# Reviewing a minibinder against photoactive yellow protein

This site on photoactive yellow protein poses a mixed chemical problem. An N-terminal strand offers backbone groups for hydrogen bonding, while hydrophobic, acidic and basic side chains lie close together around it. A binder has to cover the nonpolar surface while compensating for the water it strips from the polar groups.

Target sequence: MEIVQFGSNDIENKLASMDKGQLDDVAFGAIQLDGSGKIIQYNAAEGDITGRDPSAVVGKNFFTDVAPCTNSSEFKGKFDEGVKNGDLNTMFEYTFDYEMKPTKVKVHMKKALSGDSYWVFVKRL

Starting minibinder, 82 residues: GVRVVEEPQRPRLRPAEVSIIVDNVDDPAERREAIAALRRFLEEGIAPDDIAILVRGGSESDFLAFRREVERTVAEHARLVQ

Backbone model:
């Protein structure tokens, strides 16, 4: 049995061993990015929030191609700073509105345990 | 209420704050742990709609019995908070 909670301090530990299929067991949005914002993984729950097909967005850039509404100091700026400093862990509210009904969300970005990769977790408010 | 679903979930389901992932619903220890976790989240004030339980495996009969136990647990909690 596994428990995954949005905003938990150990969330990166819970996800470290999950493959693509197992990430779809998480009932909130989960996106894994590299340091440039390229999408490594994009789970089904995020697809339900944003209307995106997870398989169609892998390999694209999150900030320029998939979610340009996030190309702001309040989102991408925080991501870039956390990547540069190696300490990404921040939580804030945001509105996703690119090619979707405007949807208010809570976002938690955190450096992943392995590799040069980063989590973006999303829950609808 | 608390969503108890078999893998995979249908598209466009409302996302949840808490995911309880049950590997094998036939395992009575795992069922007890899942129910205990559910109860703790409800006591913490997390709304039932914000808790999802995903069942990866096990028999249909144990899945249905487990789903009923989840529903009963939520109903009992709702009575306590009236």
């Amino acid at each position: 049995m596994e428990i995954v909670q949005f905003g938990s301090n150990d969330i990166e530990n819970k996800l470290a061993s999950m493959d693509k299929g197992q990430l779809d067991d998480v009932a909130f949005g989960a996106i894994q990015l590299d340091g440039s914002g390229k999408i490594i993984q994009y789970n089904a729950a995020e697809g339900d929030i944003t209307g995106r097909d997870p398989s169609a967005v892998v390999g694209k850039n999150f900030f320029t191609d998939v979610a340009p509404c996030t190309n702001s100091s309040e989102f991408k700026g925080k991501f870039d700073e956390g990547v540069k400093n190696g300490d990404l862990n921040t939580m804030f509210e945001y509105t996703f509105d690119y090619e979707m009904k405007p949807t208010k969300v809570k976002v938690h970005m955190k450096k992943a345990l392995s590799g040069d990769s980063y989590w973006v977790f999303v829950k609808r408010l | 209420g608390v969503r108890v679903v078999e893998e995979p979930q249908r598209p466009r389901l409302r996302p949840a704050e808490v995911s309880i992932i049950v590997d094998n619903v036939d395992d009575p220890a795992e069922r007890r742990e899942a129910i205990a976790a559910l109860r703790r989240f409800l006591e913490e004030g997390i709304a039932p709609d914000d808790i999802a339980i995903l069942v990866r495996g096990g028999s249909e009969s144990d899945f249905l019995a487990f789903r009923r136990e989840v529903e009963r647990t939520v109903a009992e909690h709702a009575r306590l908070v009236q």

All structures and binding effects described here are computed, and however plausible, they remain predictions without measurement behind them.

In the starting model, the binder's second strand and the loop leading into it pair with the backbone of target Glu2, Val4 and Phe6. Its first helix lies against target Met1 and Ile3, and its third strand reaches target Asp25. Each step makes one substitution in the best design so far.

## E33G

Binder Glu33, in the first helix, rests against target Met1. Given E33G, the model would expect essentially unaltered binding. Glycine leaves almost no contact with the methionine, which suggests that the glutamate contributes little there. The substitution is not carried forward.

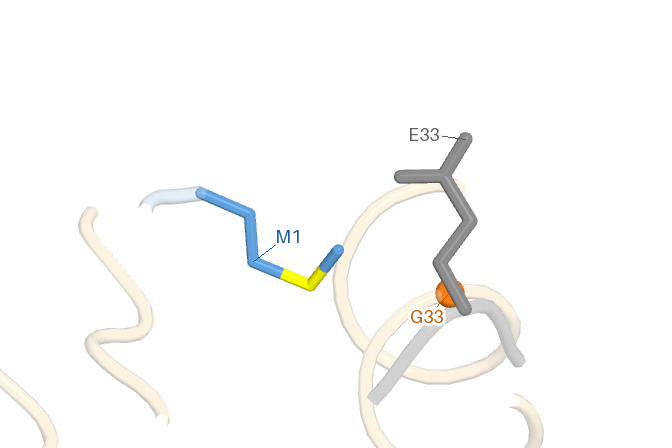
E33G beside target Met1, with the old side chain in gray, the new residue in orange and the target's residues in blue. Only one of the repeated predictions is pictured each time, with dashes for its possible hydrogen bonds; the description keeps to bonds found in a majority of the models.

## S19V

Binder Ser19, in the second strand, pairs backbone to backbone with target Val4 and also hydrogen-bonds to the backbone of target Ala27. For predicted binding, S19V is neutral.

Valine preserves the strand pairing and replaces the bond to Ala27 with nonpolar contact. Elsewhere, binder Ile21 loses touch with target Asp25, and binder Asp23 loses its bond to target Met1. The gains and losses may roughly cancel. Ser19 stays.

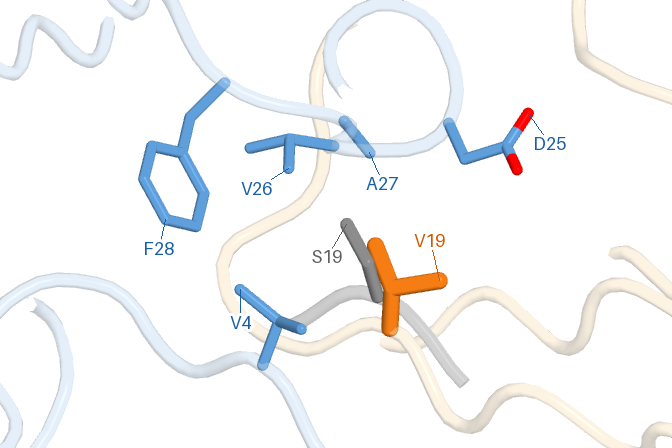
S19V among target Val4, Asp25, Val26, Ala27 and Phe28.

## I21F

Further along that strand, binder Ile21 pairs with the backbone of target Glu2 and lies against both Glu2 and Asp25. The I21F variant is predicted to perform on par with the best design so far.

The ring keeps those contacts and reaches target Val4 and Val26 as well. However, binder Asp23 loses its bond to target Met1, and binder Arg56 its salt bridge to target Asp25, perhaps offsetting the extra hydrophobic coverage. Phenylalanine is not adopted.

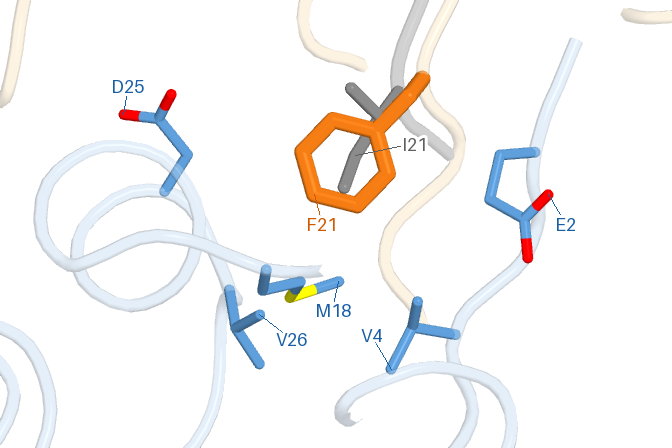
I21F with target Glu2, Val4, Met18, Asp25 and Val26.

## I21V

This step shortens the same binder isoleucine, which touches target Glu2 and Asp25, by one carbon. The I21V variant is predicted to bind less tightly than the best design so far. The backbone pairing survives, but the side chain no longer meets either acidic residue, so the position seems to need more reach than valine offers. Ile21 stays.

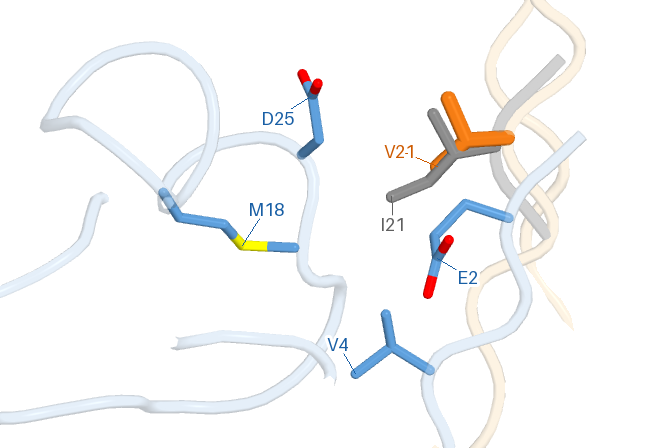
I21V with target Glu2, Val4, Met18 and Asp25.

## I20K

Binder Ile20, also in the second strand, sits against target Met1. In simulations, the I20K variant is predicted to bind far less favorably than the best design so far.

The model cannot place this variant reliably on the target, so there are no new contacts to interpret. A charge introduced into a nonpolar contact may disrupt the interface, the binder's own fold, or both. The substitution is dropped.

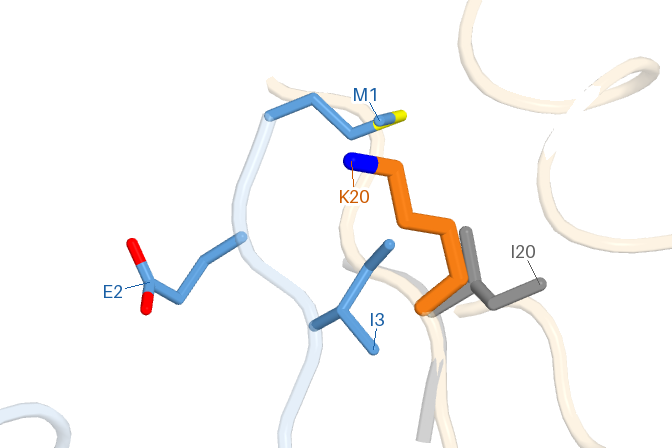
I20K laid onto the earlier design's pose, near target Met1, Glu2 and Ile3.

## A52L

Binder Ala52, in the third strand, only grazes target Ala27. When the binder is modified by A52L, its predicted affinity holds steady. Leucine makes fuller contact with Ala27, but covering more of this small residue apparently adds little. Ala52 is retained.

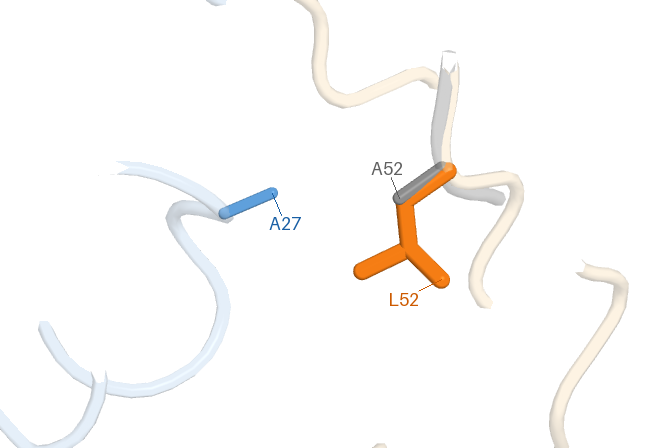
A52L next to target Ala27.

## R12A

Binder Arg12 lies in a loop, in marginal contact with target Asp48. Given R12A, the model expects binding to stay about the same. Alanine is similarly peripheral, and the arginine probably engages the carboxylate too little for its charge to matter. The design is left as it is.

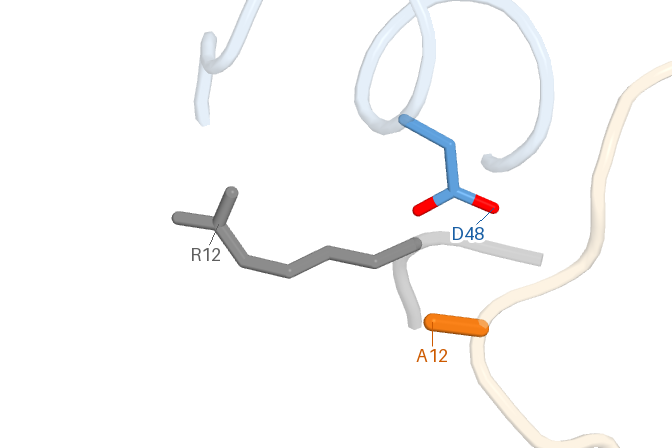
R12A near target Asp48.

## S19P

This step puts proline in place of binder Ser19, the strand residue bonded to the backbones of target Val4 and Ala27. For computed binding, S19P is severely detrimental.

No trustworthy arrangement of the complex emerges. Proline lacks an amide hydrogen and fits poorly within a paired strand. Since valine is tolerated here, the damage probably comes from the altered backbone more than from the missing hydroxyl. Ser19 stays.

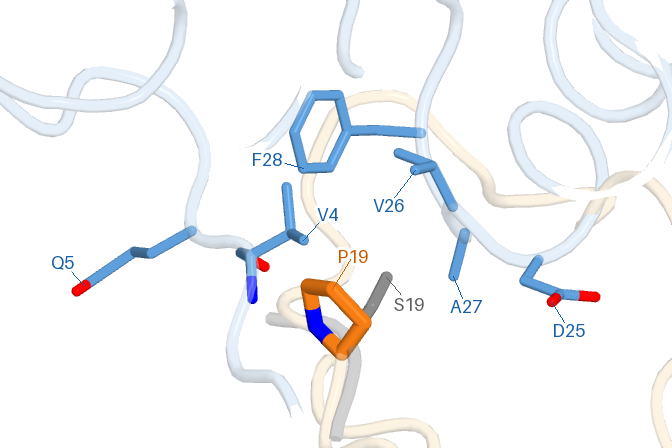
S19P laid onto the earlier design's pose, with target Val4, Gln5 and Asp25 through Phe28.

## A16K

Binder Ala16, in the loop before the second strand, forms a backbone hydrogen bond with target Ala27. The A16K variant is predicted to perform worse than the best design so far.

Lysine keeps the bond and adds contact with Ala27, so the contacts do not explain the decline. A long side chain may be hard to accommodate in this loop. Lysine is not adopted.

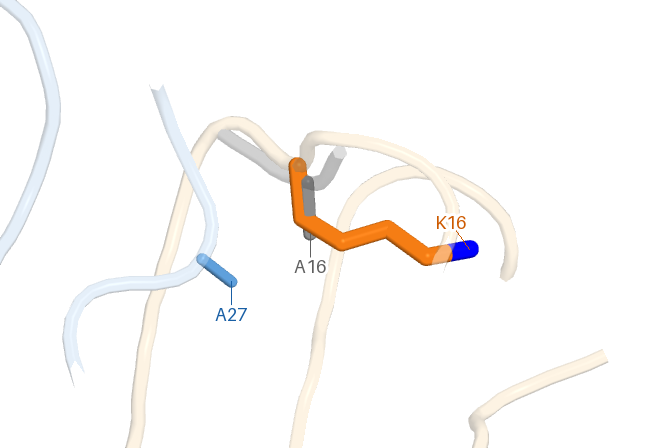
A16K beside target Ala27.

## E7I

Binder Glu7, a loop residue, holds its negative charge close to that of target Asp25. The modelled E7I variant binds about as tightly as the best design so far. Isoleucine removes the like-charge pairing and settles against Asp25. Any repulsion relieved may be weak, perhaps because water screens it. Glu7 stays.

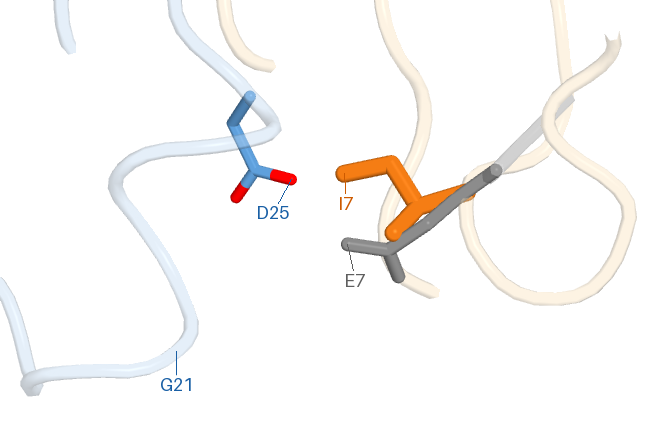
E7I with target Gly21 and Asp25.

## I21K

Here lysine replaces binder Ile21, whose side chain touches the acidic target residues Glu2 and Asp25. In simulations, the I21K variant is predicted to bind less favorably than the best design so far.

Lysine retains the strand pairing and forms salt bridges with both acids, while binder Ser19 gains contacts with target Asp25, Val26 and Ala27. These gains do not account for the result. The cost of partly dehydrating the charges may exceed what the bridges return, which would fit the better showing of isoleucine and phenylalanine. Ile21 is retained.

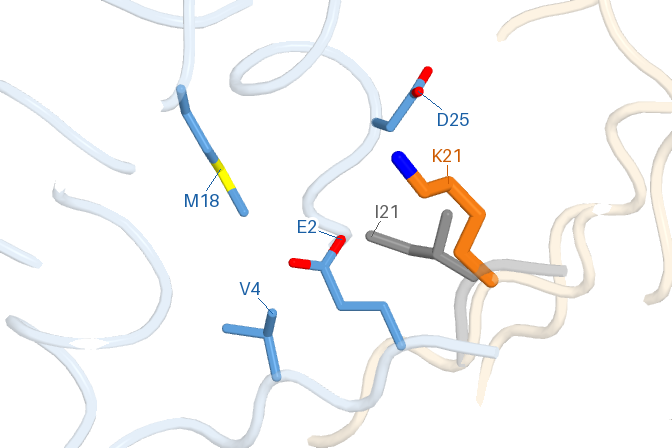
I21K with target Glu2, Val4, Met18 and Asp25.

## E17G

Binder Glu17, just before the second strand, bonds to the backbone of target Phe6 and lies along target Lys123, forming a salt bridge with it. With the binder modified by E17G, predicted affinity rises.

Glycine keeps the backbone bond, and binder Asp50 takes over the salt bridge to Lys123. The added flexibility may ease the loop's entry into the strand, or removing the side chain may make room for a better-placed partner. E17G is carried forward into the best design so far.

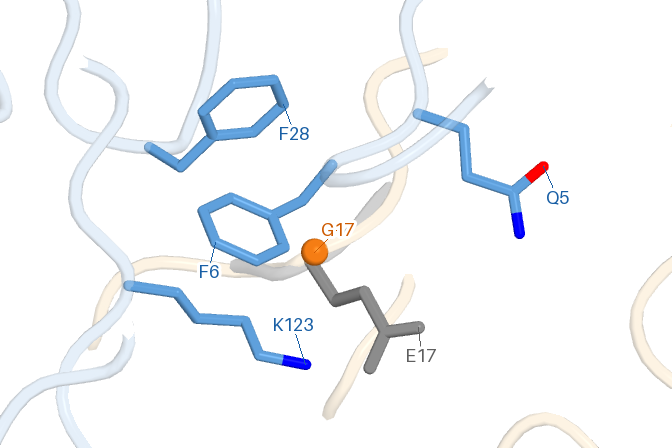
E17G among target Gln5, Phe6, Phe28 and Lys123.

## A37V

Binder Ala37, in the first helix, makes only glancing contact with target Ile3. Given A37V on top of E17G, the model would expect no real change in binding. Valine meets Ile3 more fully, and binder Arg10 gains a hydrogen bond to the backbone of target Asp24, but these additions seem to bring little net benefit. Ala37 stays.

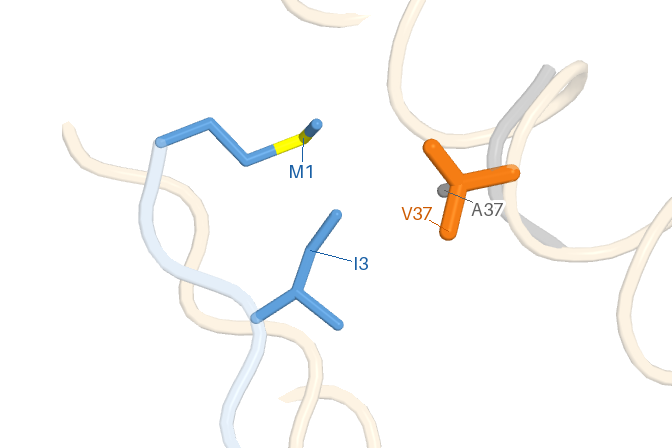
A37V near target Met1 and Ile3.

## P15N

Binder Pro15, in the loop before the second strand, leans on target Ile49. For predicted binding, P15N is beneficial.

Asparagine gives up that contact, pairs with the backbone of target Ala27, and both touches target Arg124 and hydrogen-bonds to its backbone. Binder Arg10 shifts its salt bridge from target Asp48 to Asp25 and meets Asp24, while binder Arg14 gains contact with target Ala44. Releasing the proline ring plausibly lets the loop settle into a better hydrogen-bonding arrangement, though this cannot be separated from the effect of asparagine's own side chain. P15N joins E17G in the best design so far.

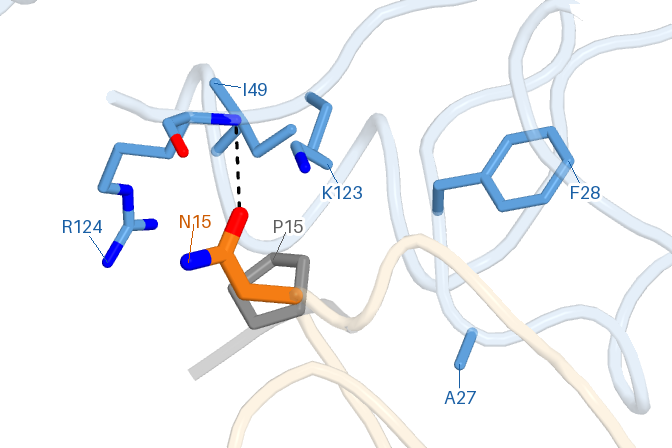
P15N with target Ala27, Phe28, Ile49, Lys123 and Arg124.

## R67A

Binder Arg67, in the second helix, has no persistent contact with the target. The R67A variant is expected to perform on par with the best design so far.

Alanine also stays clear of the target, which probably explains the tolerance. Elsewhere, binder Asn15 gains contact with target Lys123, and binder Arg14 no longer rests against target Ala44, Ala45 and Asp48. Arg67 is retained.

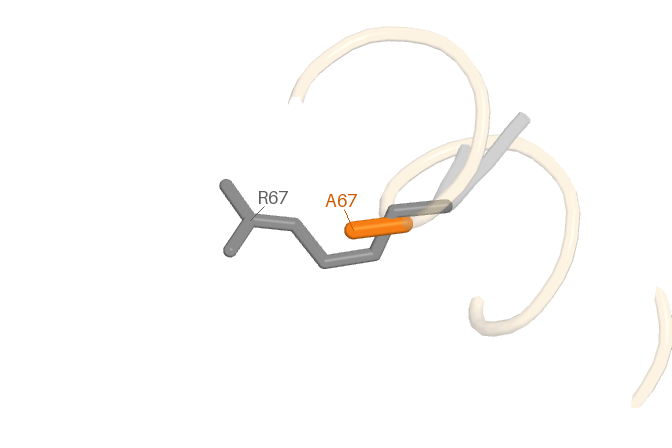
R67A, with no target residue near enough to be drawn.

## A16L

Leucine now replaces binder Ala16, the loop residue bonded to the backbone of target Ala27. The A16L variant is expected to bind less tightly than the best design so far.

Like lysine, leucine keeps the bond and adds contact with Ala27, leaving no lost interaction to blame. Because both a charged and a nonpolar replacement fare worse, size is the likelier cause. Ala16 stays.

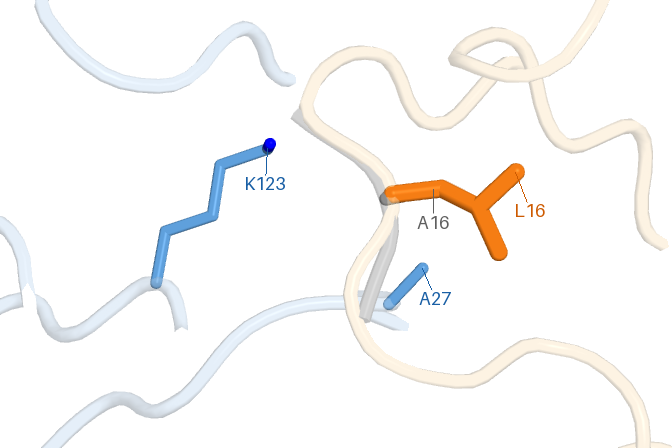
A16L with target Ala27 and Lys123.

## E7R

This step reverses the charge of binder Glu7, the loop residue near target Asp25. In simulations, the E7R variant is predicted to bind about as favorably as the best design so far.

Arginine forms a salt bridge with Asp25 and a hydrogen bond to the backbone of target Gly21. Binder Arg10 gains a bridge to target Asp24 and binder Asn15 touches target Lys123, but binder Arg14 loses its close fit against target Ala44, Ala45 and Asp48. Together with E7I, this suggests that charge at position 7 has little net influence. The substitution is not kept.

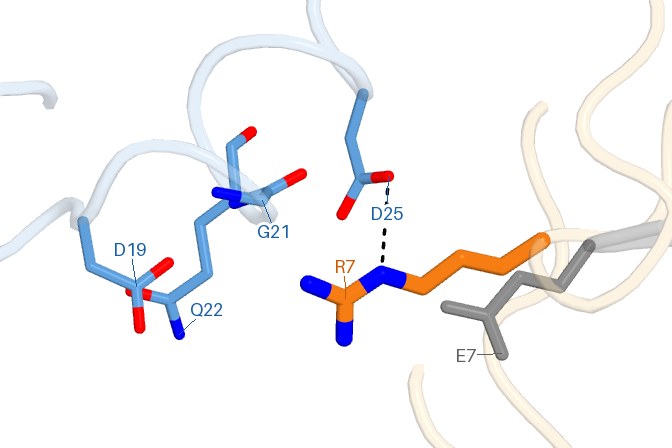
E7R with target Asp19, Gly21, Gln22 and Asp25.

## The design with P15N+E17G

The best design overall carries P15N+E17G and is predicted to bind far better than the starting design, with a confidently modelled interface.

Final sequence: GVRVVEEPQRPRLRNAGVSIIVDNVDDPAERREAIAALRRFLEEGIAPDDIAILVRGGSESDFLAFRREVERTVAEHARLVQ

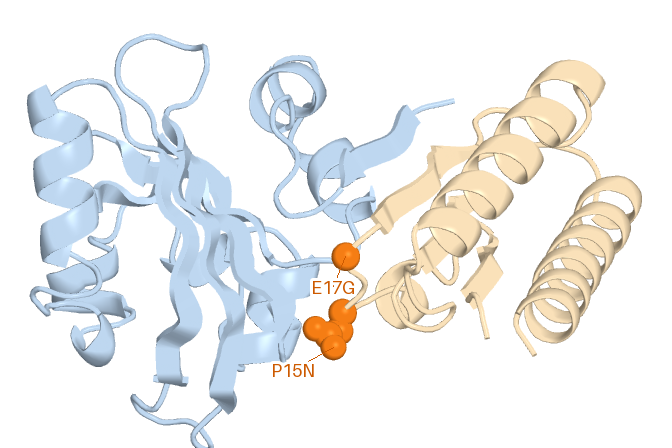
The whole final complex, with the target in pale blue, the binder in pale orange and the P15N+E17G positions as orange spheres.

## What this target wants from a binder

The predictions favor an interface built on backbone hydrogen bonds. Binder positions 17, 19 and 21 pair with target Phe6, Val4 and Glu2, while positions 15 and 16 engage target Ala27. Both gains arise in the loop entering the paired strand, where the favored residues are asparagine at 15, a small alanine at 16 and glycine at 17.

Along the binder's strand, the models accept serine or valine at 19, prefer isoleucine to lysine at 20 against target Met1, and favor a nonpolar side chain with the reach of isoleucine or phenylalanine at 21. Around this core, binder Arg10 and Arg56 pair with target Asp25, binder Arg14 with target Asp48, and binder Asp50 with target Lys123, although no substitution tests these residues directly.

The predictions argue most strongly against proline at 19 and lysine at 20, and also against bulk at 16 and either valine or lysine at 21. Added salt bridges or nonpolar contact at position 7, and larger nonpolar residues at 37 and 52, bring no clear computed gain. The favored binder keeps its strand pairing and nonpolar contacts intact and leaves the adjoining loop room to meet the target's backbone.